# Mutating a helical minibinder against gamma-carboxymuconolactone decarboxylase

Target, a bacterial gamma-carboxymuconolactone decarboxylase: MIEFPFGDIYSRPDLGLRDREIATIAALTALGNAAPQLKVHIEAGLNVGLSRDEIVEIIMQMAVYAGFPAAVNGLFAAKEVFSAHDGRQGSGEAT

Starting binder, 70 residues: SLREAFDAFWDAVKKFVVNVGPDPELDRELLEAAERFRDALLDEADDDSEEAEEAAEGVMTMARLLVENR

A model of the two together, with the target as the first chain:
């Protein structure tokens, strides 16, 4: 039943991709059992313009709603994605 | 104050996660902020609130896990 192609939801009007990724990162963090999927959407969030700071704020906010264990798991997922980006993208872009 | 300790802990966690790679200064900053937030939680409760002690232990457990598994 959940196997329907919900991937097209992201192309619907009235909510932009950035805001949809914010919602997805929050939902996957709060569920707490989807680390591979969460990493995919943290990566997608970076690609649609979310900063690392914004992604961490989204995940930490879930500590209020889903508790610290879920938030900690989300923070580890984010750290893995950021680490992979530093290895692939140049560091030292601070200006 | 409890608000100031919370904000410092929040910022320390964010800084720790955003800046990948080993950084002993960020590790220390996170642990110190967690300790200050723990103490503020206990001060807010006055006596031996079980809820405050559990929250304080949760804060320290979170900080230790982050630093130990970076």
């Amino acid at each position: 039943m959940i196997e329907f192609p919900f991937g097209d939801i992201y192309s619907r009007p009235d909510l932009g991709l950035r805001d949809r990724e914010i919602a997805t990162i929050a939902a996957l963090t709060a569920l707490g059992n989807a680390a591979p999927q969460l990493k995919v959407h943290i990566e997608a969030g970076l690609n649609v313009g979310l900063s690392r700071d914004e992604i961490v704020e989204i995940i930490m906010q879930m500590a209020v709603y889903a508790g610290f264990p879920a938030a900690v798991n989300g923070l580890f997922a984010a750290k893995e994605v950021f680490s992979a980006h530093d290895g692939r993208q140049g560091s030292g872009e601070a200006t | 104050s409890l608000r100031e300790a919370f904000d410092a802990f929040w910022d320390a966690v964010k800084k720790f996660v955003v800046n990948v790679g080993p950084d002993p200064e960020l590790d220390r900053e996170l642990l110190e902020a967690a300790e200050r937030f723990r103490d503020a939680l206990l001060d807010e409760a006055d006596d031996d609130s079980e809820e405050a002690e559990e929250a304080a232990e949760g804060v320290m457990t979170m900080a230790r896990l982050l630093v130990e598994n970076r």

The site was a helical surface of the target, where nonpolar Val56, Met60, Phe68, Val72, Leu75, Phe76 and Phe82 lay alongside charged Arg52, Asp53, Glu57, Lys79 and Asp86. The binder met it with helix 1, the following loop and helix 3. Every structure here was computed, and every gain, loss or neutral effect is an estimate, not a measurement. Each variant was built on and compared with the best design so far, called the reference.

## Helix 1, its loop and the Phe68 patch

Variant 1 introduced K15Q in helix 1 and D48G in a loop, where neither original residue had a steady contact with the target. Predicted binding was essentially unchanged, and the starting design remained the reference. The new residues did not engage the target either.

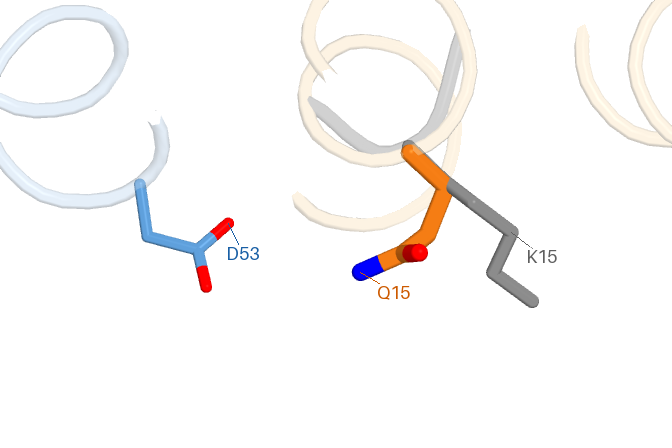
K15Q and target Asp53, with the old side chain in gray, the new one in orange and the target residue in blue. Only one of the repeated predictions is pictured each time, with dashes for its possible hydrogen bonds; a bond that most other predictions lack is treated as absent in the text.

Variant 2 combined W10I, V20T and A55T. Binder Trp10 had rested against target Met60 and Glu57, hydrogen bonding to the latter. Val20 had touched target Phe82, Ser83 and Asp86, while Ala55 had no steady partner. Predicted binding was far stronger, and this became the reference.

Ile10 kept only the Met60 contact, Thr20 hydrogen bonded to Asp86 while staying against Phe82 and Ser83, and Thr55 reached target Phe68. Binder Val13 also gained target Leu75, and binder Met62 gained target Met60 and Ala71. Threonine, with both a methyl and a hydroxyl, plausibly suited the mixed surface at position 20, and a smaller residue 10 may have let the helices settle closer. No single mutation could be credited.

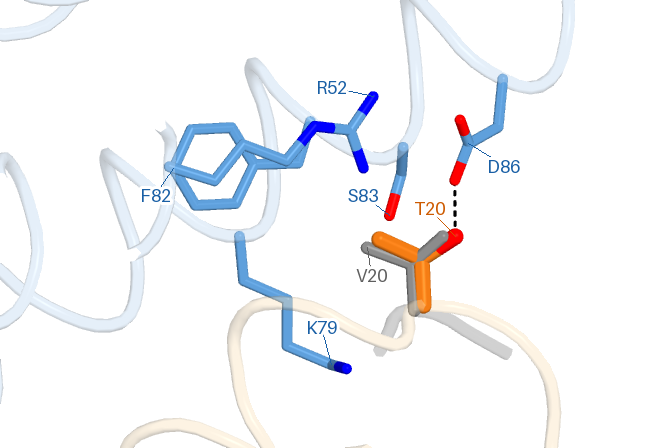
V20T with target Arg52, Lys79, Phe82, Ser83 and Asp86.

Variant 3 made V59I and M62R in helix 3. Val59 had touched target Phe68, and Met62 had lain among target Met60, Phe68, Ala71, Val72 and Leu75. The pair weakened predicted binding and was dropped. Ile59 still met Phe68, but Arg62 touched only target Pro69 and Val72, and binder Thr55 lost Phe68. The likeliest cause was a charged side chain fitting poorly into a nonpolar patch.

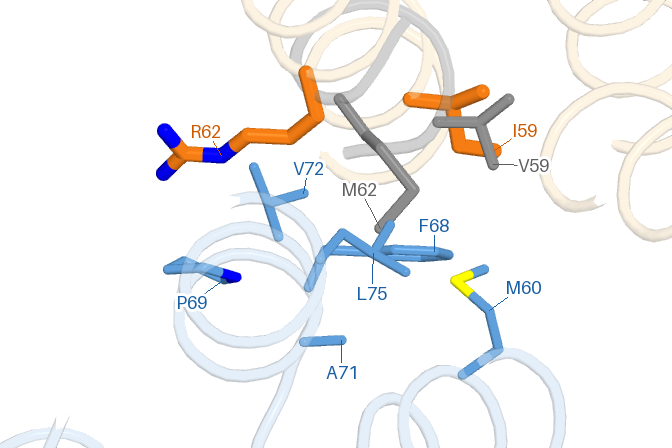
M62R and V59I with target Met60, Phe68, Pro69, Ala71, Val72 and Leu75.

Variant 4 carried V18S and N19E. Val18 had contacted target Arg52 and Asp53, with a backbone hydrogen bond to Arg52, and Asn19 had only grazed target Lys79. Predicted binding held level, so the reference stayed. Glu19 formed a salt bridge with Lys79, but Ser18 made little contact and binder Thr20 came away from target Phe82 and Ser83. Gains and losses may have cancelled.

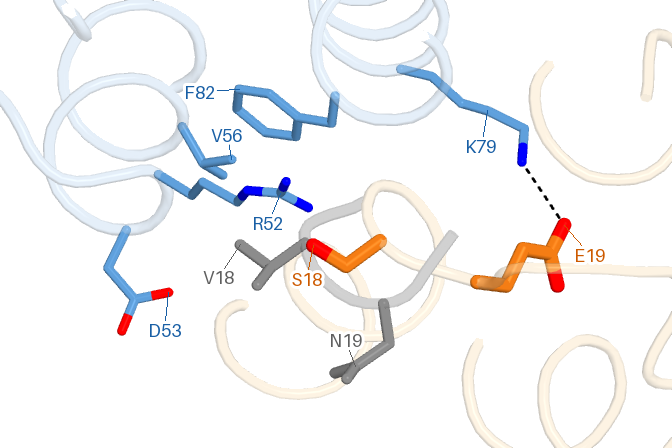
V18S and N19E with target Arg52, Asp53, Val56, Lys79 and Phe82.

Variant 5 brought together I10V, K14Q and G58Y. Ile10 had touched target Met60, and Gly58 had brushed target Phe68. Lys14 had lain along target Asp53, Val56 and Glu57, forming a salt bridge with Glu57. Predicted binding was far weaker, and the variant was discarded. The binder could not be placed reliably, leaving no new contacts to read. A shorter residue 10, the loss of the lysine's charge or crowding by tyrosine could each have contributed.

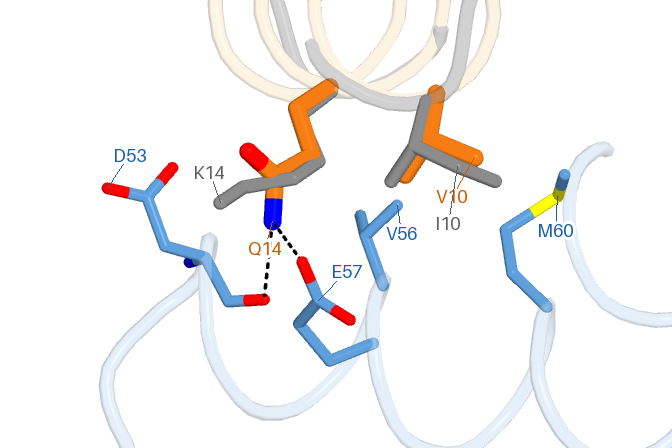
K14Q and I10V with target Asp53, Val56, Glu57 and Met60.

## The nonpolar centre and the helices behind it

Variant 6 paired M62F with R70M. Met62 had occupied the patch around target Ala71, and the terminal Arg70 had sat near the like charge of target Lys79. Predicted binding came out weaker, and neither mutation was kept. Phe62 touched the same residues as methionine, and Met70 rested on target Phe76 and Lys79. However, binder Val13 lost target Leu75 and binder Thr55 lost target Phe68, suggesting that the rigid ring held its neighbours off the surface.

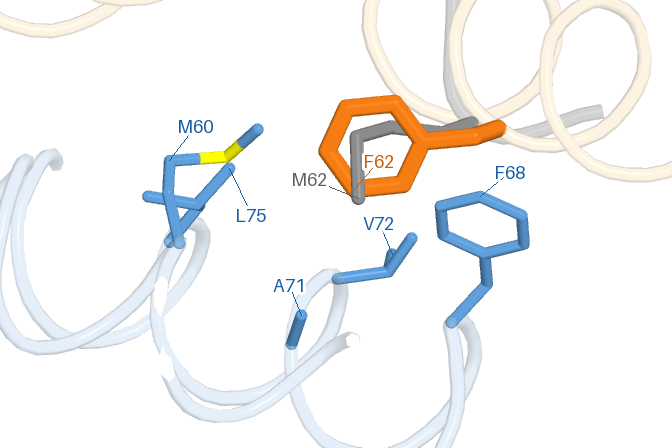
M62F with target Met60, Phe68, Ala71, Val72 and Leu75.

Variant 7 comprised V17I, L65F and N69E. On the target, Val17 had touched Val56, Leu75, Lys79 and Phe82, Leu65 had touched Val72, and Asn69 had touched Phe76. Weaker predicted binding left the reference in place. All three replacements kept the same partners, so the contacts did not explain the loss.

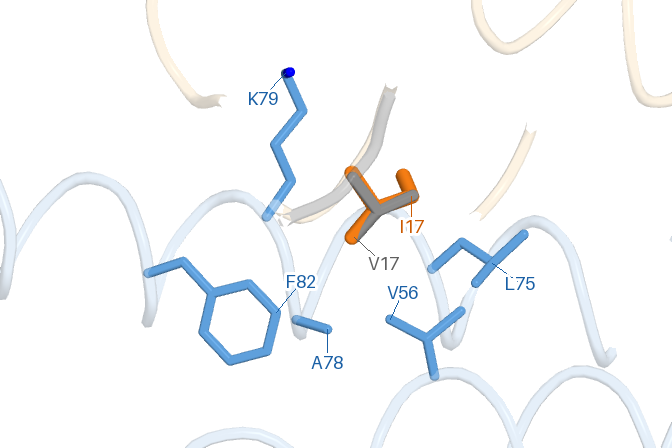
V17I with target Val56, Leu75, Ala78, Lys79 and Phe82.

Variant 8 reversed two charges with E32R and E54R, in helices 2 and 3. Neither glutamate had a steady target partner. Predicted binding barely moved, and the reference stood. The arginines also stayed clear of the target, probably explaining why their charge mattered little.

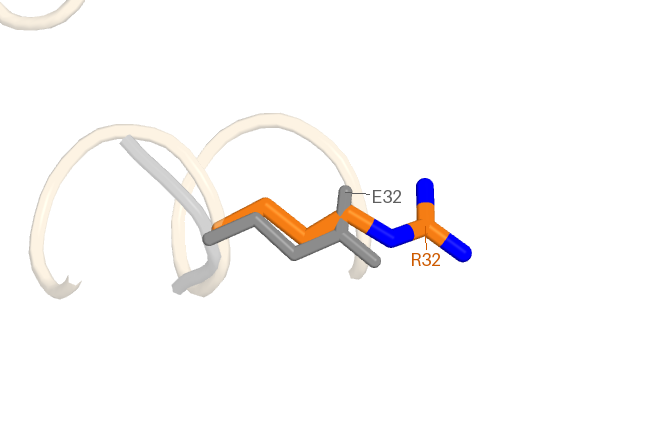
E32R, with no target residue close enough to be drawn.

Variant 9 made I10T and V13I. Both original residues had leaned on target Met60, and Val13 also on target Leu75. The result was far weaker predicted binding, and the pair was set aside. Ile13 kept its partners, but Thr10 left Met60 and only skimmed target Glu57, while binder Met62 lost Leu75. Together with variant 5, this suggested that position 10 needed enough nonpolar bulk to reach Met60, although neither variant isolated it.

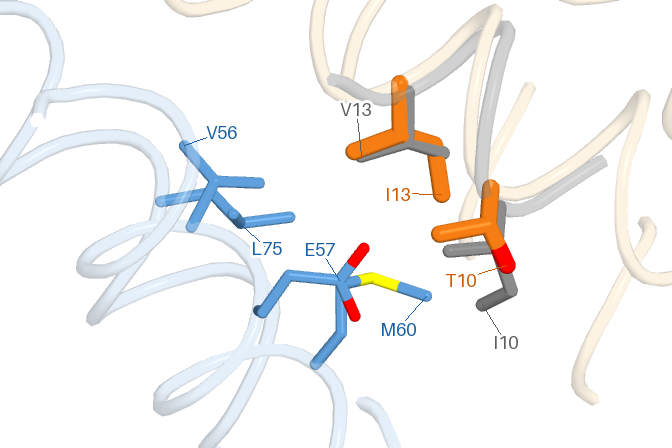
V13I and I10T with target Val56, Glu57, Met60 and Leu75.

## The rim around target Lys79, Asp86 and Arg52

Variant 10 combined F16L and R70N. Phe16 had lain against target Lys79 and made a backbone hydrogen bond to it, while Arg70 had held a positive charge near the same lysine. Predicted binding strengthened, making this the reference. Leu16 kept the backbone bond and Asn70 added a hydrogen bond to Lys79, although binder Leu65 slipped off target Val72. Replacing repulsion with a neutral hydrogen bond, which Met70 had not provided, was a plausible reason, but F16L may have shared in the gain.

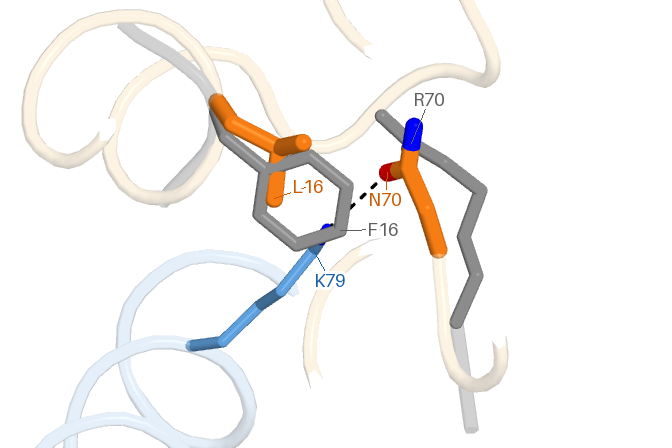
F16L and R70N with target Lys79.

Variant 11 carried T20Q, L65I and N70D. Thr20 had hydrogen bonded to target Asp86 and Asn70 to target Lys79, while Leu65 had scarcely reached target Val72 and Phe76. Predicted binding became far weaker, and nothing was carried forward. Asp70 formed a salt bridge with Lys79 and Ile65 met Phe76, but Gln20 touched Asp86 without the hydrogen bond. Binder Val18 lost its backbone bond to target Arg52 and its contact with Asp53, and binder Thr55 lost target Phe68. The longer glutamine may have displaced the end of helix 1, outweighing any benefit from the salt bridge.

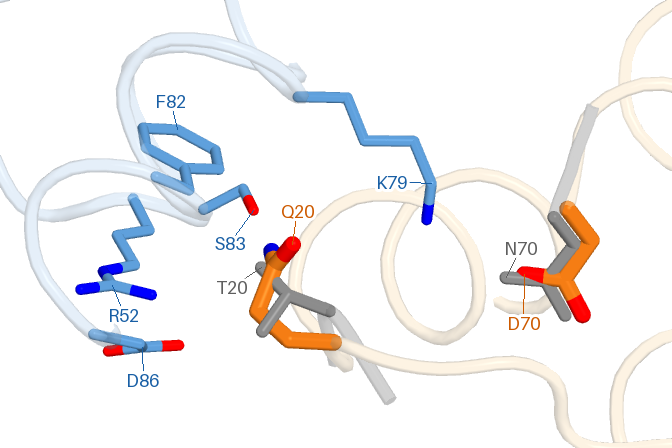
T20Q and N70D with target Arg52, Lys79, Phe82, Ser83 and Asp86.

Variant 12 introduced E4R, G21E and T61S, in helix 1, the following loop and helix 3. None of the old residues had steadily touched the target. Predicted binding was stronger, and all three mutations entered the reference. The new residues made no steady contact either, though binder Leu65 regained target Val72. An indirect effect on the binder's shape was possible, but the contacts did not establish a cause.

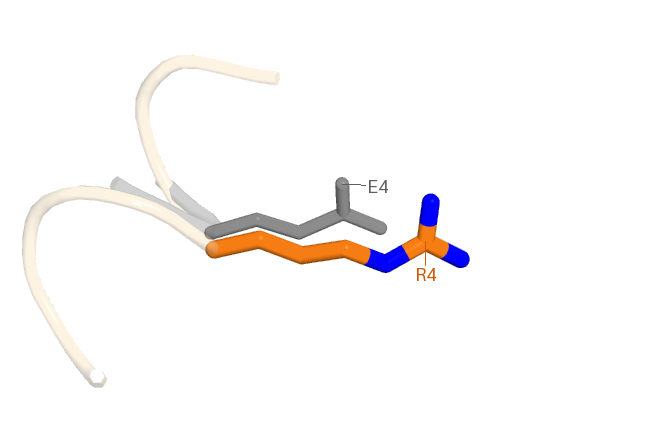
E4R, with no target residue near enough to show.

Variant 13 made V18T, E25R and F37N. Val18 had contacted target Arg52 and Asp53, whereas the two helix 2 residues lay outside the interface. No clear change in predicted binding followed, and the reference was retained. Thr18 preserved both the packing and the backbone bond at Arg52, perhaps because threonine is shaped much like valine.

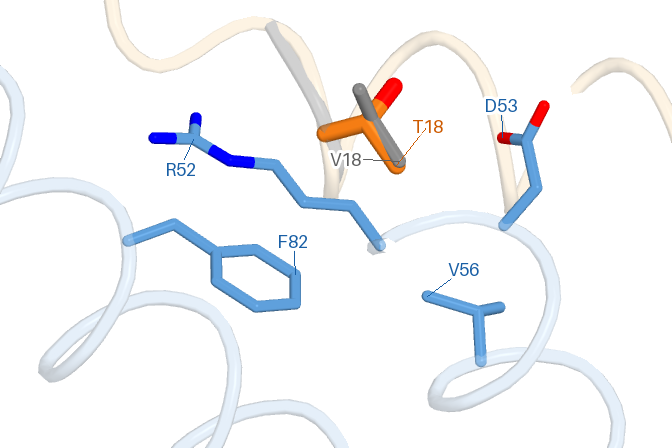
V18T with target Arg52, Asp53, Val56 and Phe82.

Variant 14 combined V18Q, T20D and N69V. Val18 had made its backbone bond to target Arg52, Thr20 had bonded to target Asp86, and Asn69 had touched target Phe76. This set gave weaker predicted binding and was dropped. Gln18 traded the backbone bond for a hydrogen bond to target Asp53, Val69 stayed on Phe76, and binder Val17 lost target Val56. Asp20 bonded to target Ser83 but put a negative charge beside Asp86. That repulsion and the lost backbone bond were likely costs.

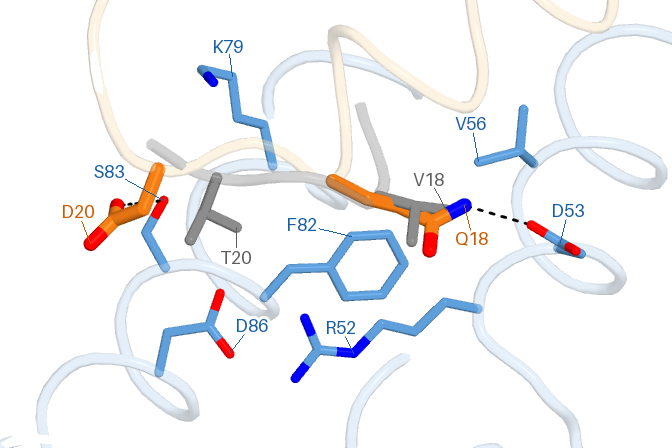
V18Q and T20D with target Arg52, Asp53, Val56, Phe82, Ser83 and Asp86.

## Behind the interface: helix 2 and the turn into helix 3

Variant 15 carried L41I, D46G and E50P, all at positions without a steady target contact. Predicted binding stayed about the same, as did the reference. The replacements gained no partners. Proline may have been tolerated because it sat at the start of helix 3, where its missing backbone NH costs little.

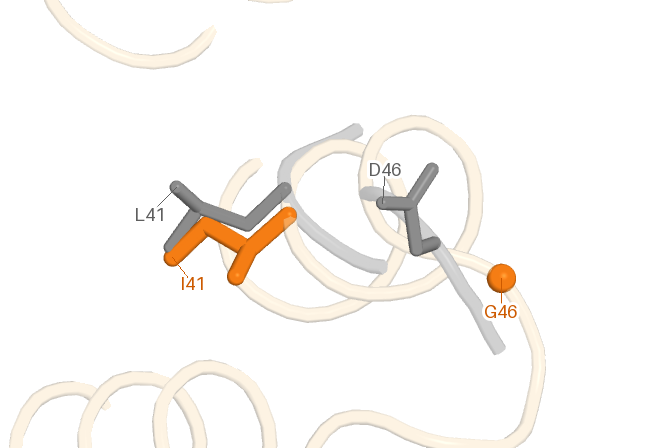
L41I and D46G, with no target residue close enough to be drawn.

Variant 16 joined E50P with E29A and E51R, replacing three glutamates that had not engaged the target. The effect on predicted binding was neutral, and none was kept. The new residues also lay off the interface, where charge appeared to matter little.

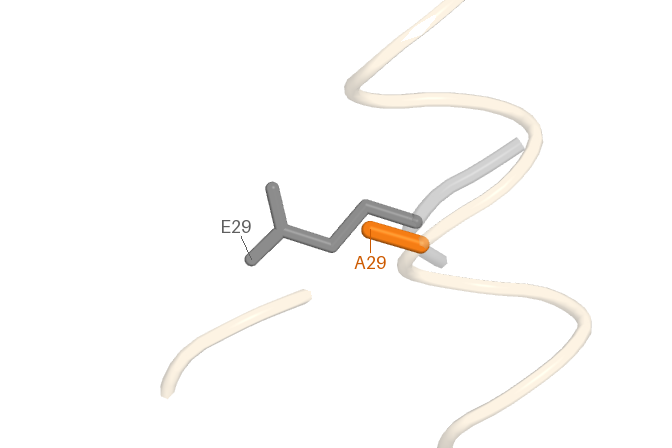
E29A, with no target residue within drawing range.

Variant 17 grouped F37N, D46G and S49N, at positions in helix 2 and the next loop that lacked steady target partners. Predicted binding was comparable to that of the reference, which stayed. No new contacts formed at these positions. This did not show whether a real binder would fold as well without Phe37.

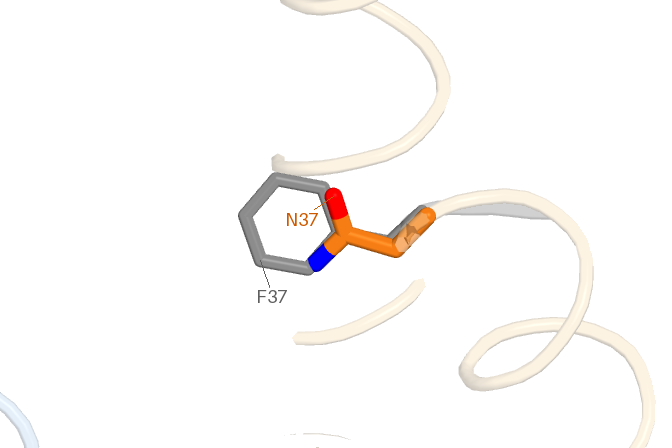
F37N, with no target residue near enough to show.

## The whole interface

The best design was variant 12, carrying E4R, W10I, F16L, V20T, G21E, A55T, T61S and R70N. Its predicted binding was far stronger than that of the start, and its interface was modelled with confidence.

Final binder: SLRRAFDAFIDAVKKLVVNTEPDPELDRELLEAAERFRDALLDEADDDSEEAEETAEGVMSMARLLVENN

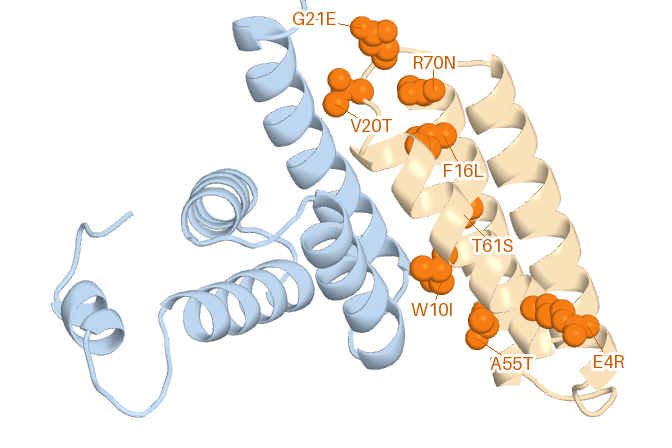
The final complex, with the target in pale blue, the binder in pale orange and side chains that differ from the start as orange spheres.

The predictions favored a centre of medium-sized nonpolar side chains, though mutations always came in groups and each preference is an inference. From helix 1, binder Ile10, Val13 and Val17 covered target Val56, Met60, Leu75 and Phe82. From helix 3, flexible Met62 filled the patch around target Ala71, Thr55 and Val59 met target Phe68, and Leu65, Leu66 and Asn69 covered target Val72, Leu75 and Phe76.

At the rim, they favored binder Lys14 opposite target Glu57, valine or threonine at position 18 with its backbone bond to target Arg52, Thr20 bonded to target Asp86, and neutral Asn70 beside target Lys79. They argued against a small or polar residue at binder position 10, arginine or phenylalanine at 62, and a long or acidic side chain at 20. A new salt bridge brought no predicted gain when existing contacts were lost along with it.